# A minibinder for a Roseiflexus polymerase nucleotidyl transferase domain-containing protein

Target sequence: MADADGPGAGAPLRVPQGMTPEQFRSFASAVRNGAGHLGSDIRVQGSRTAGTARPDSDIDIAIRVSPERFNQLIRERFGTPNPGSAKEHTMLHALEERFGYPVDISVIREGGPFDRGPWVPLPNE

Starting binder sequence: MSLRERRRRLFRDLKEVLGELAESLGDEELIRAFEAFRRRPDNLRAAAKLVKAFREAVARSGSPEDKRLLEIAEEILWNLAFYSEDNQ

Co-folded model of the target and the binder:
Amino acid sequence: MADADGPGAGAPLRVPQGMTPEQFRSFASAVRNGAGHLGSDIRVQGSRTAGTARPDSDIDIAIRVSPERFNQLIRERFGTPNPGSAKEHTMLHALEERFGYPVDISVIREGGPFDRGPWVPLPNE
Amino acid sequence: MSLRERRRRLFRDLKEVLGELAESLGDEELIRAFEAFRRRPDNLRAAAKLVKAFREAVARSGSPEDKRLLEIAEEILWNLAFYSEDNQ
Repeated sequence: MADADGPGAGAPLRVPQGMTPEQFRSFASAVRNGAGHLGSDIRVQGSRTAGTARPDSDIDIAIRVSPERFNQLIRERFGTPNPGSAKEHTMLHALEERFGYPVDISVIREGGPFDRGPWVPLPNE
Repeated sequence: MSLRERRRRLFRDLKEVLGELAESLGDEELIRAFEAFRRRPDNLRAAAKLVKAFREAVARSGSPEDKRLLEIAEEILWNLAFYSEDNQ
């Protein structure tokens, strides 16, 4: 369901609210370097794409994968004694320090409970 | 909101979903395991083990709604992985 009151009436912002295009490319590069191994369909969702963000709003990042890949990844990550990742955690800290607002990131299923609009793709390279 | 606060909220959400799922399944052993998990400090490894036990139970006898609740729990667990360091 679209949040219809933003710029372009029902269309998401091409660049998340609060970023320049250059900042968004730099942000995307950092996210793909730190988390791109999980999946390539990485999206910005939520208020910063809808144009309804507050200055302190999160930027919501979804790594969207097929249900089959989701099941594979969950078995691989959570079949170990130590499922946390210092690399991913360090990436989040660095991003929040650099851009000044919280980053909310997860792996989600295509068609799953968190696969929702509006969204824009995280730029490649 | 800090990474620590976000992590705390995600554990709260996970407990809500797993509590709902435990009640729906009616599995006494899962209910006991869930209550023990709730009483201990938040820990990703413990959460992952518990979600795995729920996944096995849902596979054996879960309704479609039980499967949906499990999917929510699994996606929250993924969110938690980003906010947890090793041995957290």

All structures and outcomes here are computed, and none has been measured.

## The binder's tail and the helices before it

The first design makes the binder replacements S84A and D86E, and predicted binding is unchanged. A84 lacks the serine's backbone hydrogen bond to target S85, while E86 rests against target A86. Hydrogen bonds from binder N79 and E85 also disappear, at no evident net cost. The starting sequence remains the working design.

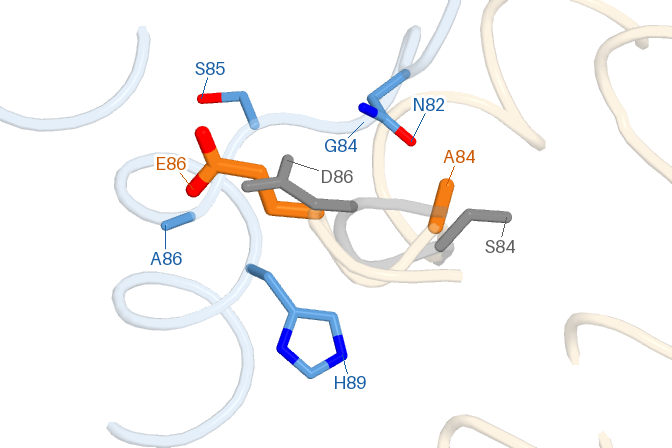
S84A and D86E near target N82, G84, S85, A86 and H89, with old side chains gray, new ones orange and target residues blue. These views use one predicted model apiece and draw its polar contacts as dashes; the description keeps to bonds found in a majority of the models.

With E71S and E74M, predicted binding is much weaker. In the binder's fourth helix, E71 lies against target R109, while E74 forms a salt bridge with that arginine and touches target F70. Removing the negative charges may be the problem, but the variant cannot be placed reliably, so its contacts are unknown.

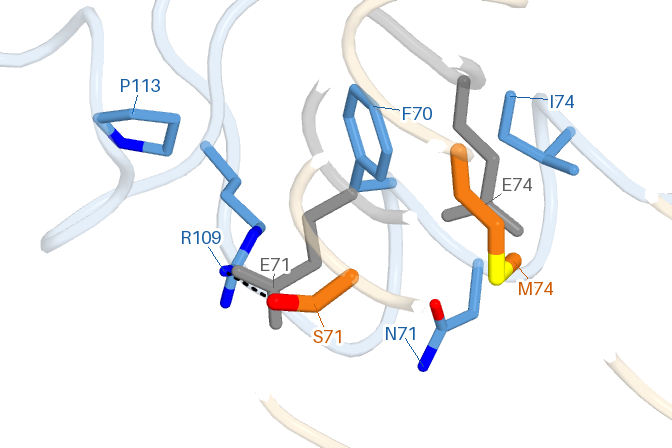
E71S and E74M near target F70, I74, R109 and P113.

The pair R6N and E75L is predicted to destabilize the complex severely. Binder R6, in the first helix, normally pairs with target D104. Binder E75 pairs with R109 and lies among target F70, I108, P113 and F114. Neutral side chains cannot keep these salt bridges, though without a trustworthy model neither replacement can be singled out.

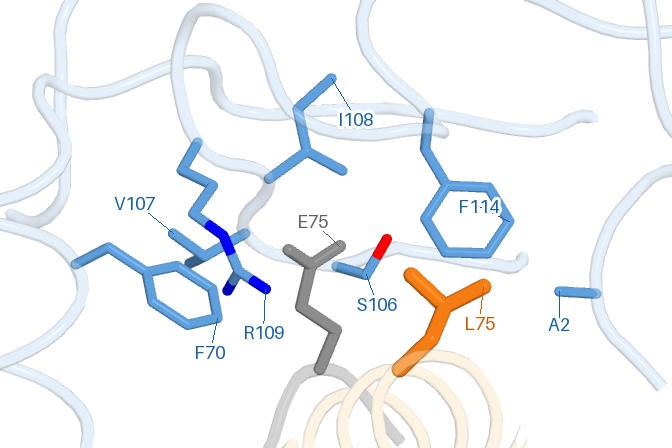
E75L near target F70, I108, R109 and F114.

In the third helix, L44F with R45M is computed to be highly unfavorable. The original residues lean on a target loop, L44 against P83 and R45 against P81. A rigid ring may be too bulky here, but the variant's position is too uncertain to tell.

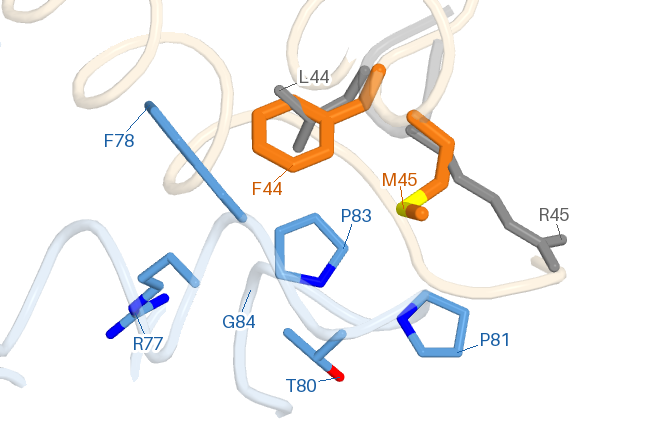
L44F and R45M near target F78, P81 and P83.

## The faces of the target's helices

Combining L3M and A81S makes predicted binding stronger. The flexible methionine keeps the leucine's contacts with target H89 and H93 and exchanges E96 for the hydrophobic L92. Binder S81 stays against target F78 and adds a hydrogen bond to target R77, which alanine's side chain cannot make. Either could account for the gain, and both enter the working design.

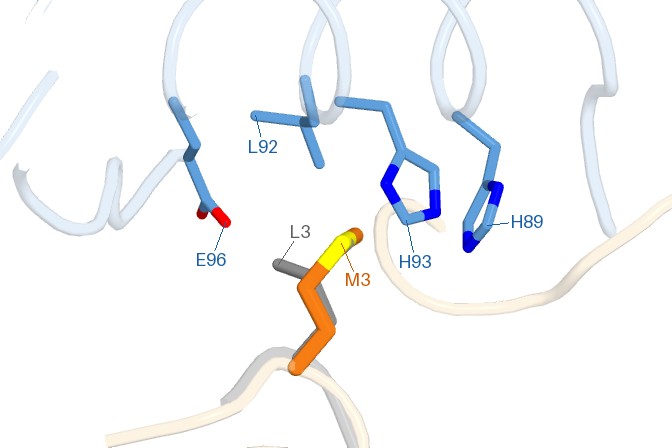
L3M near target H89, L92, H93 and E96.

W78F, on its own, is predicted to stabilize the complex. This fourth-helix position sits in a largely hydrophobic pocket. The phenylalanine keeps the tryptophan's contacts with target L73, I74, R77 and V107, gives up target L38 and F78, and picks up F70. Binder F82 now reaches V107 too. The smaller ring probably lets the helix seat better, even though hydrogen bonds to target S106 are lost. W78F is carried forward.

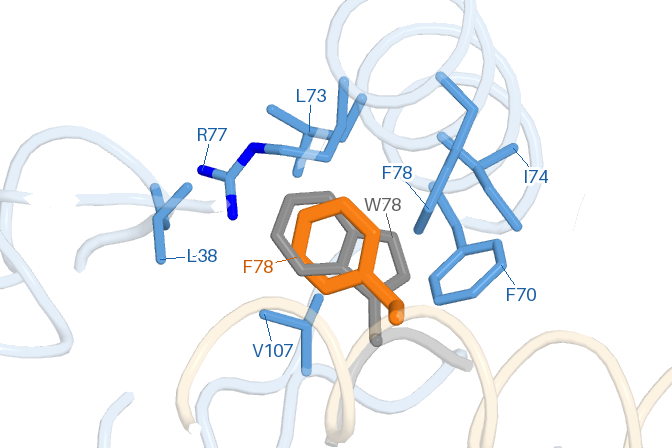
W78F among target L38, F70, L73, I74, R77, F78 and V107.

## Along the target's strand, from V103 to R109

E71M leaves predicted binding unchanged and is not kept. Like the glutamate, the methionine lies against target R109 and P113, and its backbone adds a hydrogen bond to R109. The charge at binder position 71 thus seems dispensable. That casts suspicion on E74M in the earlier pair, although serine at 71 is never tested alone.

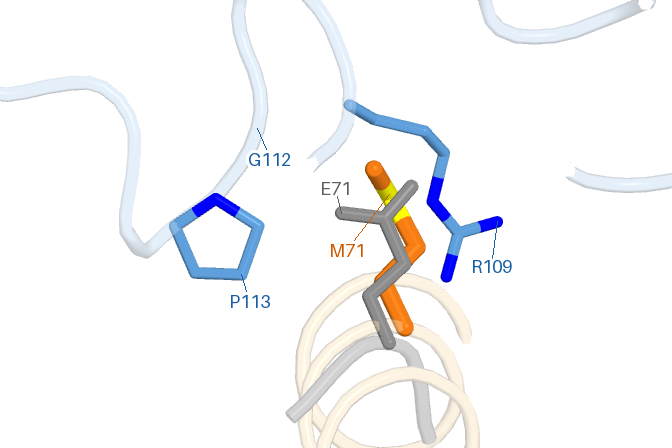
E71M near target R109, G112 and P113.

For E75D with S81D, predicted binding is sharply reduced. D75 keeps the salt bridge to target R109 but loses the hydrogen bond to its backbone and the contacts with I108 and P113, suggesting that length matters as well as charge. D81 gains a salt bridge to target R77 but also brings its charge close to target E88, so repulsion may contribute.

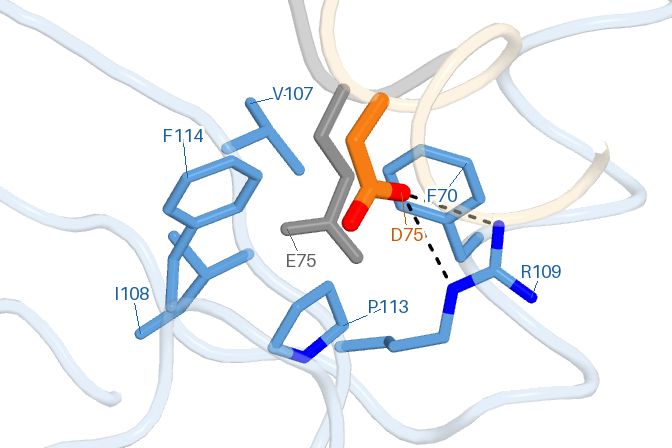
E75D near target F70, I108, R109, P113 and F114.

Y83R makes no appreciable difference to predicted binding. The binder's tyrosine touches target L92 and hydrogen-bonds to the backbone of I105. Arginine gives up both and bonds to the backbone of V103 instead. Either long donor can apparently satisfy the edge of this strand, and the working design keeps tyrosine.

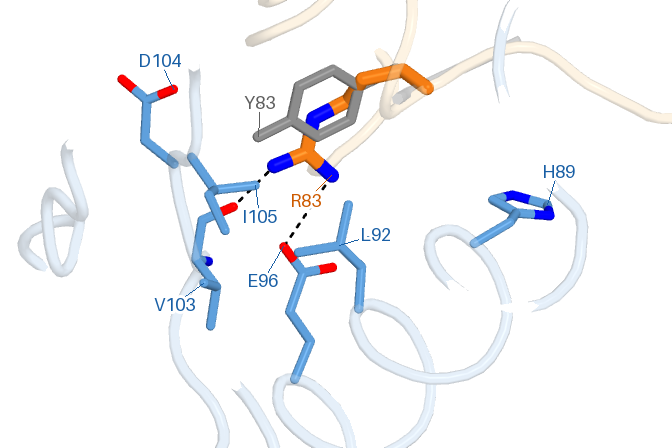
Y83R near target L92, V103, D104 and I105.

L44I together with F82Y is computed to be unfavorable. Binder I44 touches target F78 and P83, just as the leucine does. Y82 retains target E88 and I105 and gains L92, but loses L38, S106 and V107, while its neighbor Y83 loses its bond to the I105 backbone. The added hydroxyl is the likelier culprit, since it may displace the ring from a mostly nonpolar site.

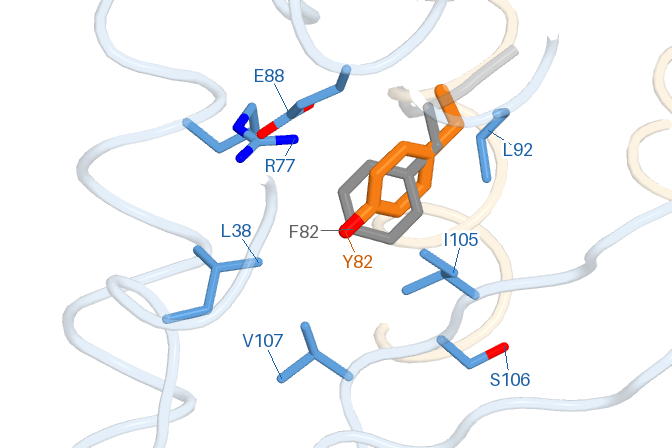
F82Y near target L38, E88, L92, I105, S106 and V107.

## The tail beside the target's N82 loop

With S84A and N87E, predicted binding stays level. Binder position 84 only grazes the target as either serine or alanine. N87 rests against target G84, whereas the glutamate finds no lasting partner, so that contact seems to be worth little. Neither replacement is kept.

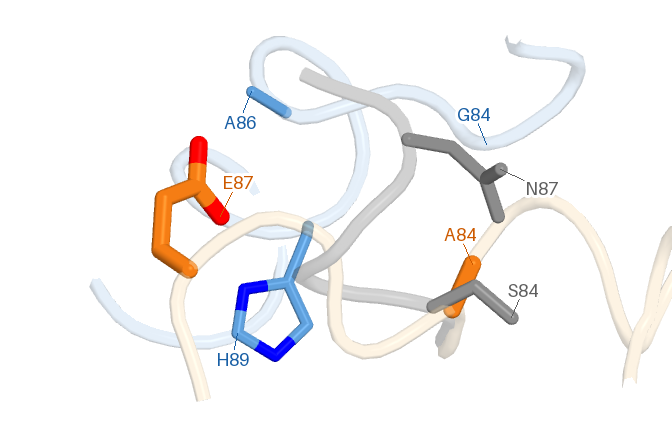
S84A and N87E near target G84, A86 and H89, with the old binder superimposed on the new pose.

N87V alone is also computed to be neutral and is set aside. Valine likewise gives up target G84 and forms no persistent contact. Tolerance of both an acid and a branched hydrophobic residue suggests that this end of the binder is loosely held.

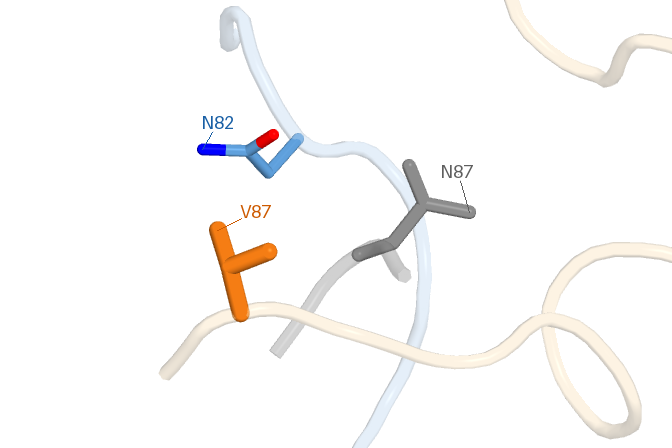
N87V near target N82, with the old binder superimposed on the new pose.

## The fourth helix and its flanks

E75R with F82Y is predicted to destabilize the complex greatly. Binder R75 hydrogen-bonds to target S106 and still touches I108 and F114, but loses F70, P113 and R109, whose charge it now shares. Binder E71 forms a salt bridge to R109, evidently without making up the loss. Y82 again withdraws from target L38 and V107, so both replacements may be costly.

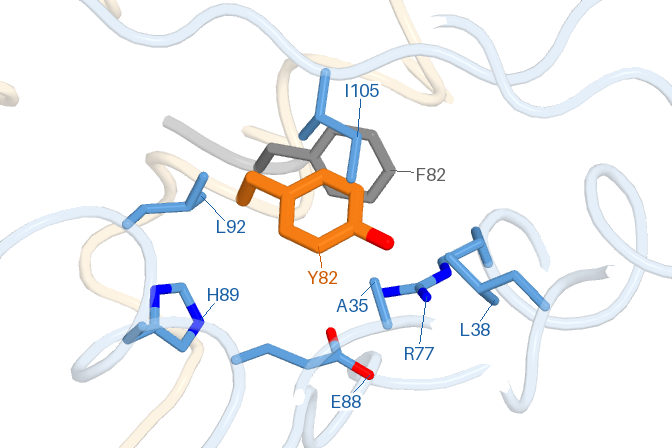
F82Y near target L38, E88, L92 and I105.

Predicted binding is improved by I72M with E85P. Binder M72 covers target P113 and F114, as the isoleucine does, and P85 stays against target H89, as the glutamate does. The new contacts come from binder R68, which settles against target G112 and P113 and hydrogen-bonds to the backbone of G111. An unbranched methionine may let the helix approach this loop, and proline may stiffen the tail, but their effects cannot be separated. Both join the working design.

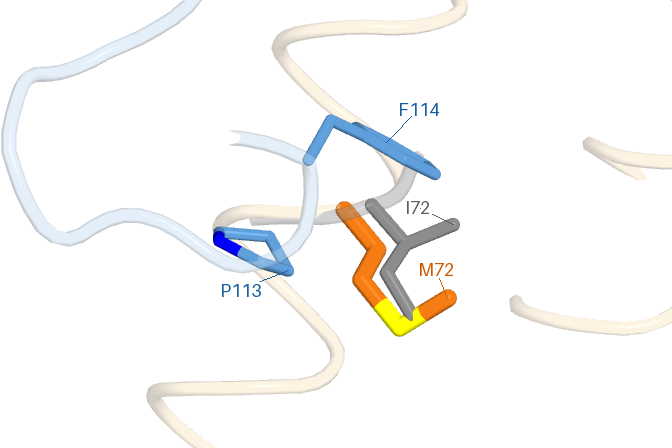
I72M near target P113 and F114.

When R6Y accompanies F82Y, predicted binding is far weaker. Binder Y6 still touches target D104 and hydrogen-bonds to S106, but the salt bridge is gone. Y82 gains a hydrogen bond to target E88 and contacts with L38 and R77, while leaving I105 and V107. Binder M3 also loses target H89 and H93. The new hydrogen bonds seem a poor exchange for the ion pair and the nonpolar contacts.

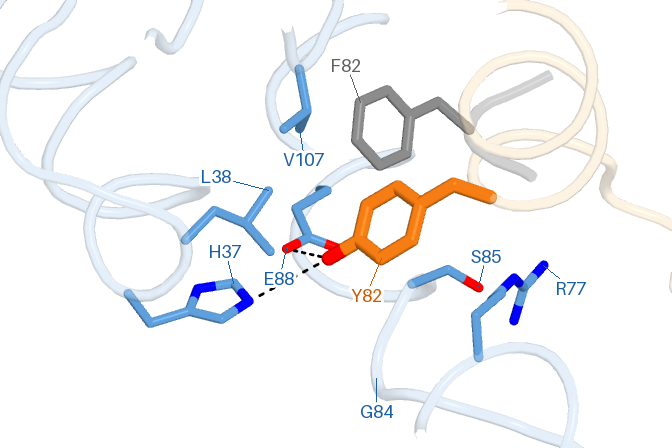
F82Y near target L38, R77, E88 and V107.

R68E with N87E yields no clear change in predicted binding, and the working design stands. Binder E68 loses the bond to target G111 and only brushes P113 and R116. E87 merely skims target N82, P83 and G84, where the asparagine makes hydrogen bonds in this model. The contacts do not explain why these losses cost so little, but the result argues against R68 as the source of the earlier gain.

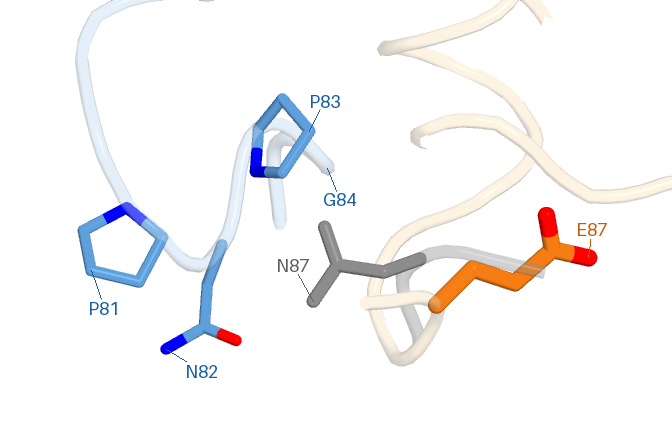
N87E near target P81, N82, P83 and G84.

## What the target wants from a binder

The best design carries L3M, I72M, W78F, A81S and E85P. Its interface is modelled with confidence, and its predicted binding is far stronger than that of the starting binder.

Final binder sequence: MSMRERRRRLFRDLKEVLGELAESLGDEELIRAFEAFRRRPDNLRAAAKLVKAFREAVARSGSPEDKRLLEMAEEILFNLSFYSPDNQ

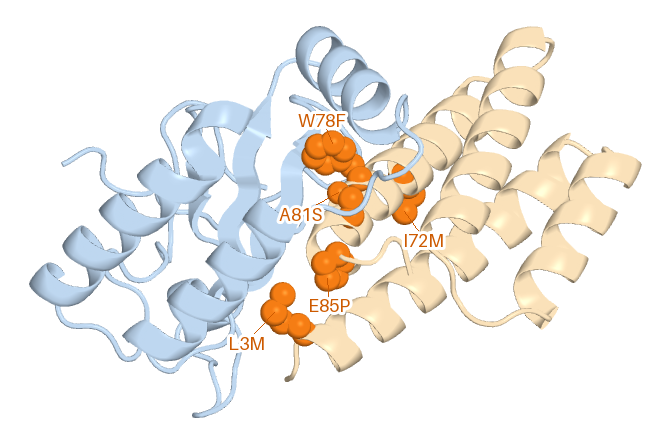
The final complex, with the target pale blue, the binder pale orange and side chains that differ from the start as orange spheres.

The predictions favor an interface built on the binder's fourth helix. Position 78 does better with phenylalanine than tryptophan in the pocket formed by target F70, L73, I74 and V107, the only gain traced to a single replacement. Position 82 appears to prefer phenylalanine too: every design with tyrosine there loses contact with V107 and fares worse, although each carries another replacement.

Around this core, the predictions favor binder E74 and E75 facing target R109, and binder R6 facing target D104. Designs that neutralize these charges, or shorten or reverse E75, are all computed to be much less favorable, again always as paired replacements. Binder L44 and R45 are likewise safest left against the target's P81–P83 loop.

Binder M3 on the target's H89 helix is favored together with the small, neutral hydrogen-bonding S81 beside target R77, where an acid risks repelling target E88. Binder M72 over target P113 and F114 is favored together with P85 in the tail. Binder positions 68, 71, 83, 84, 86 and 87 tolerate the replacements tried, with no predicted gain.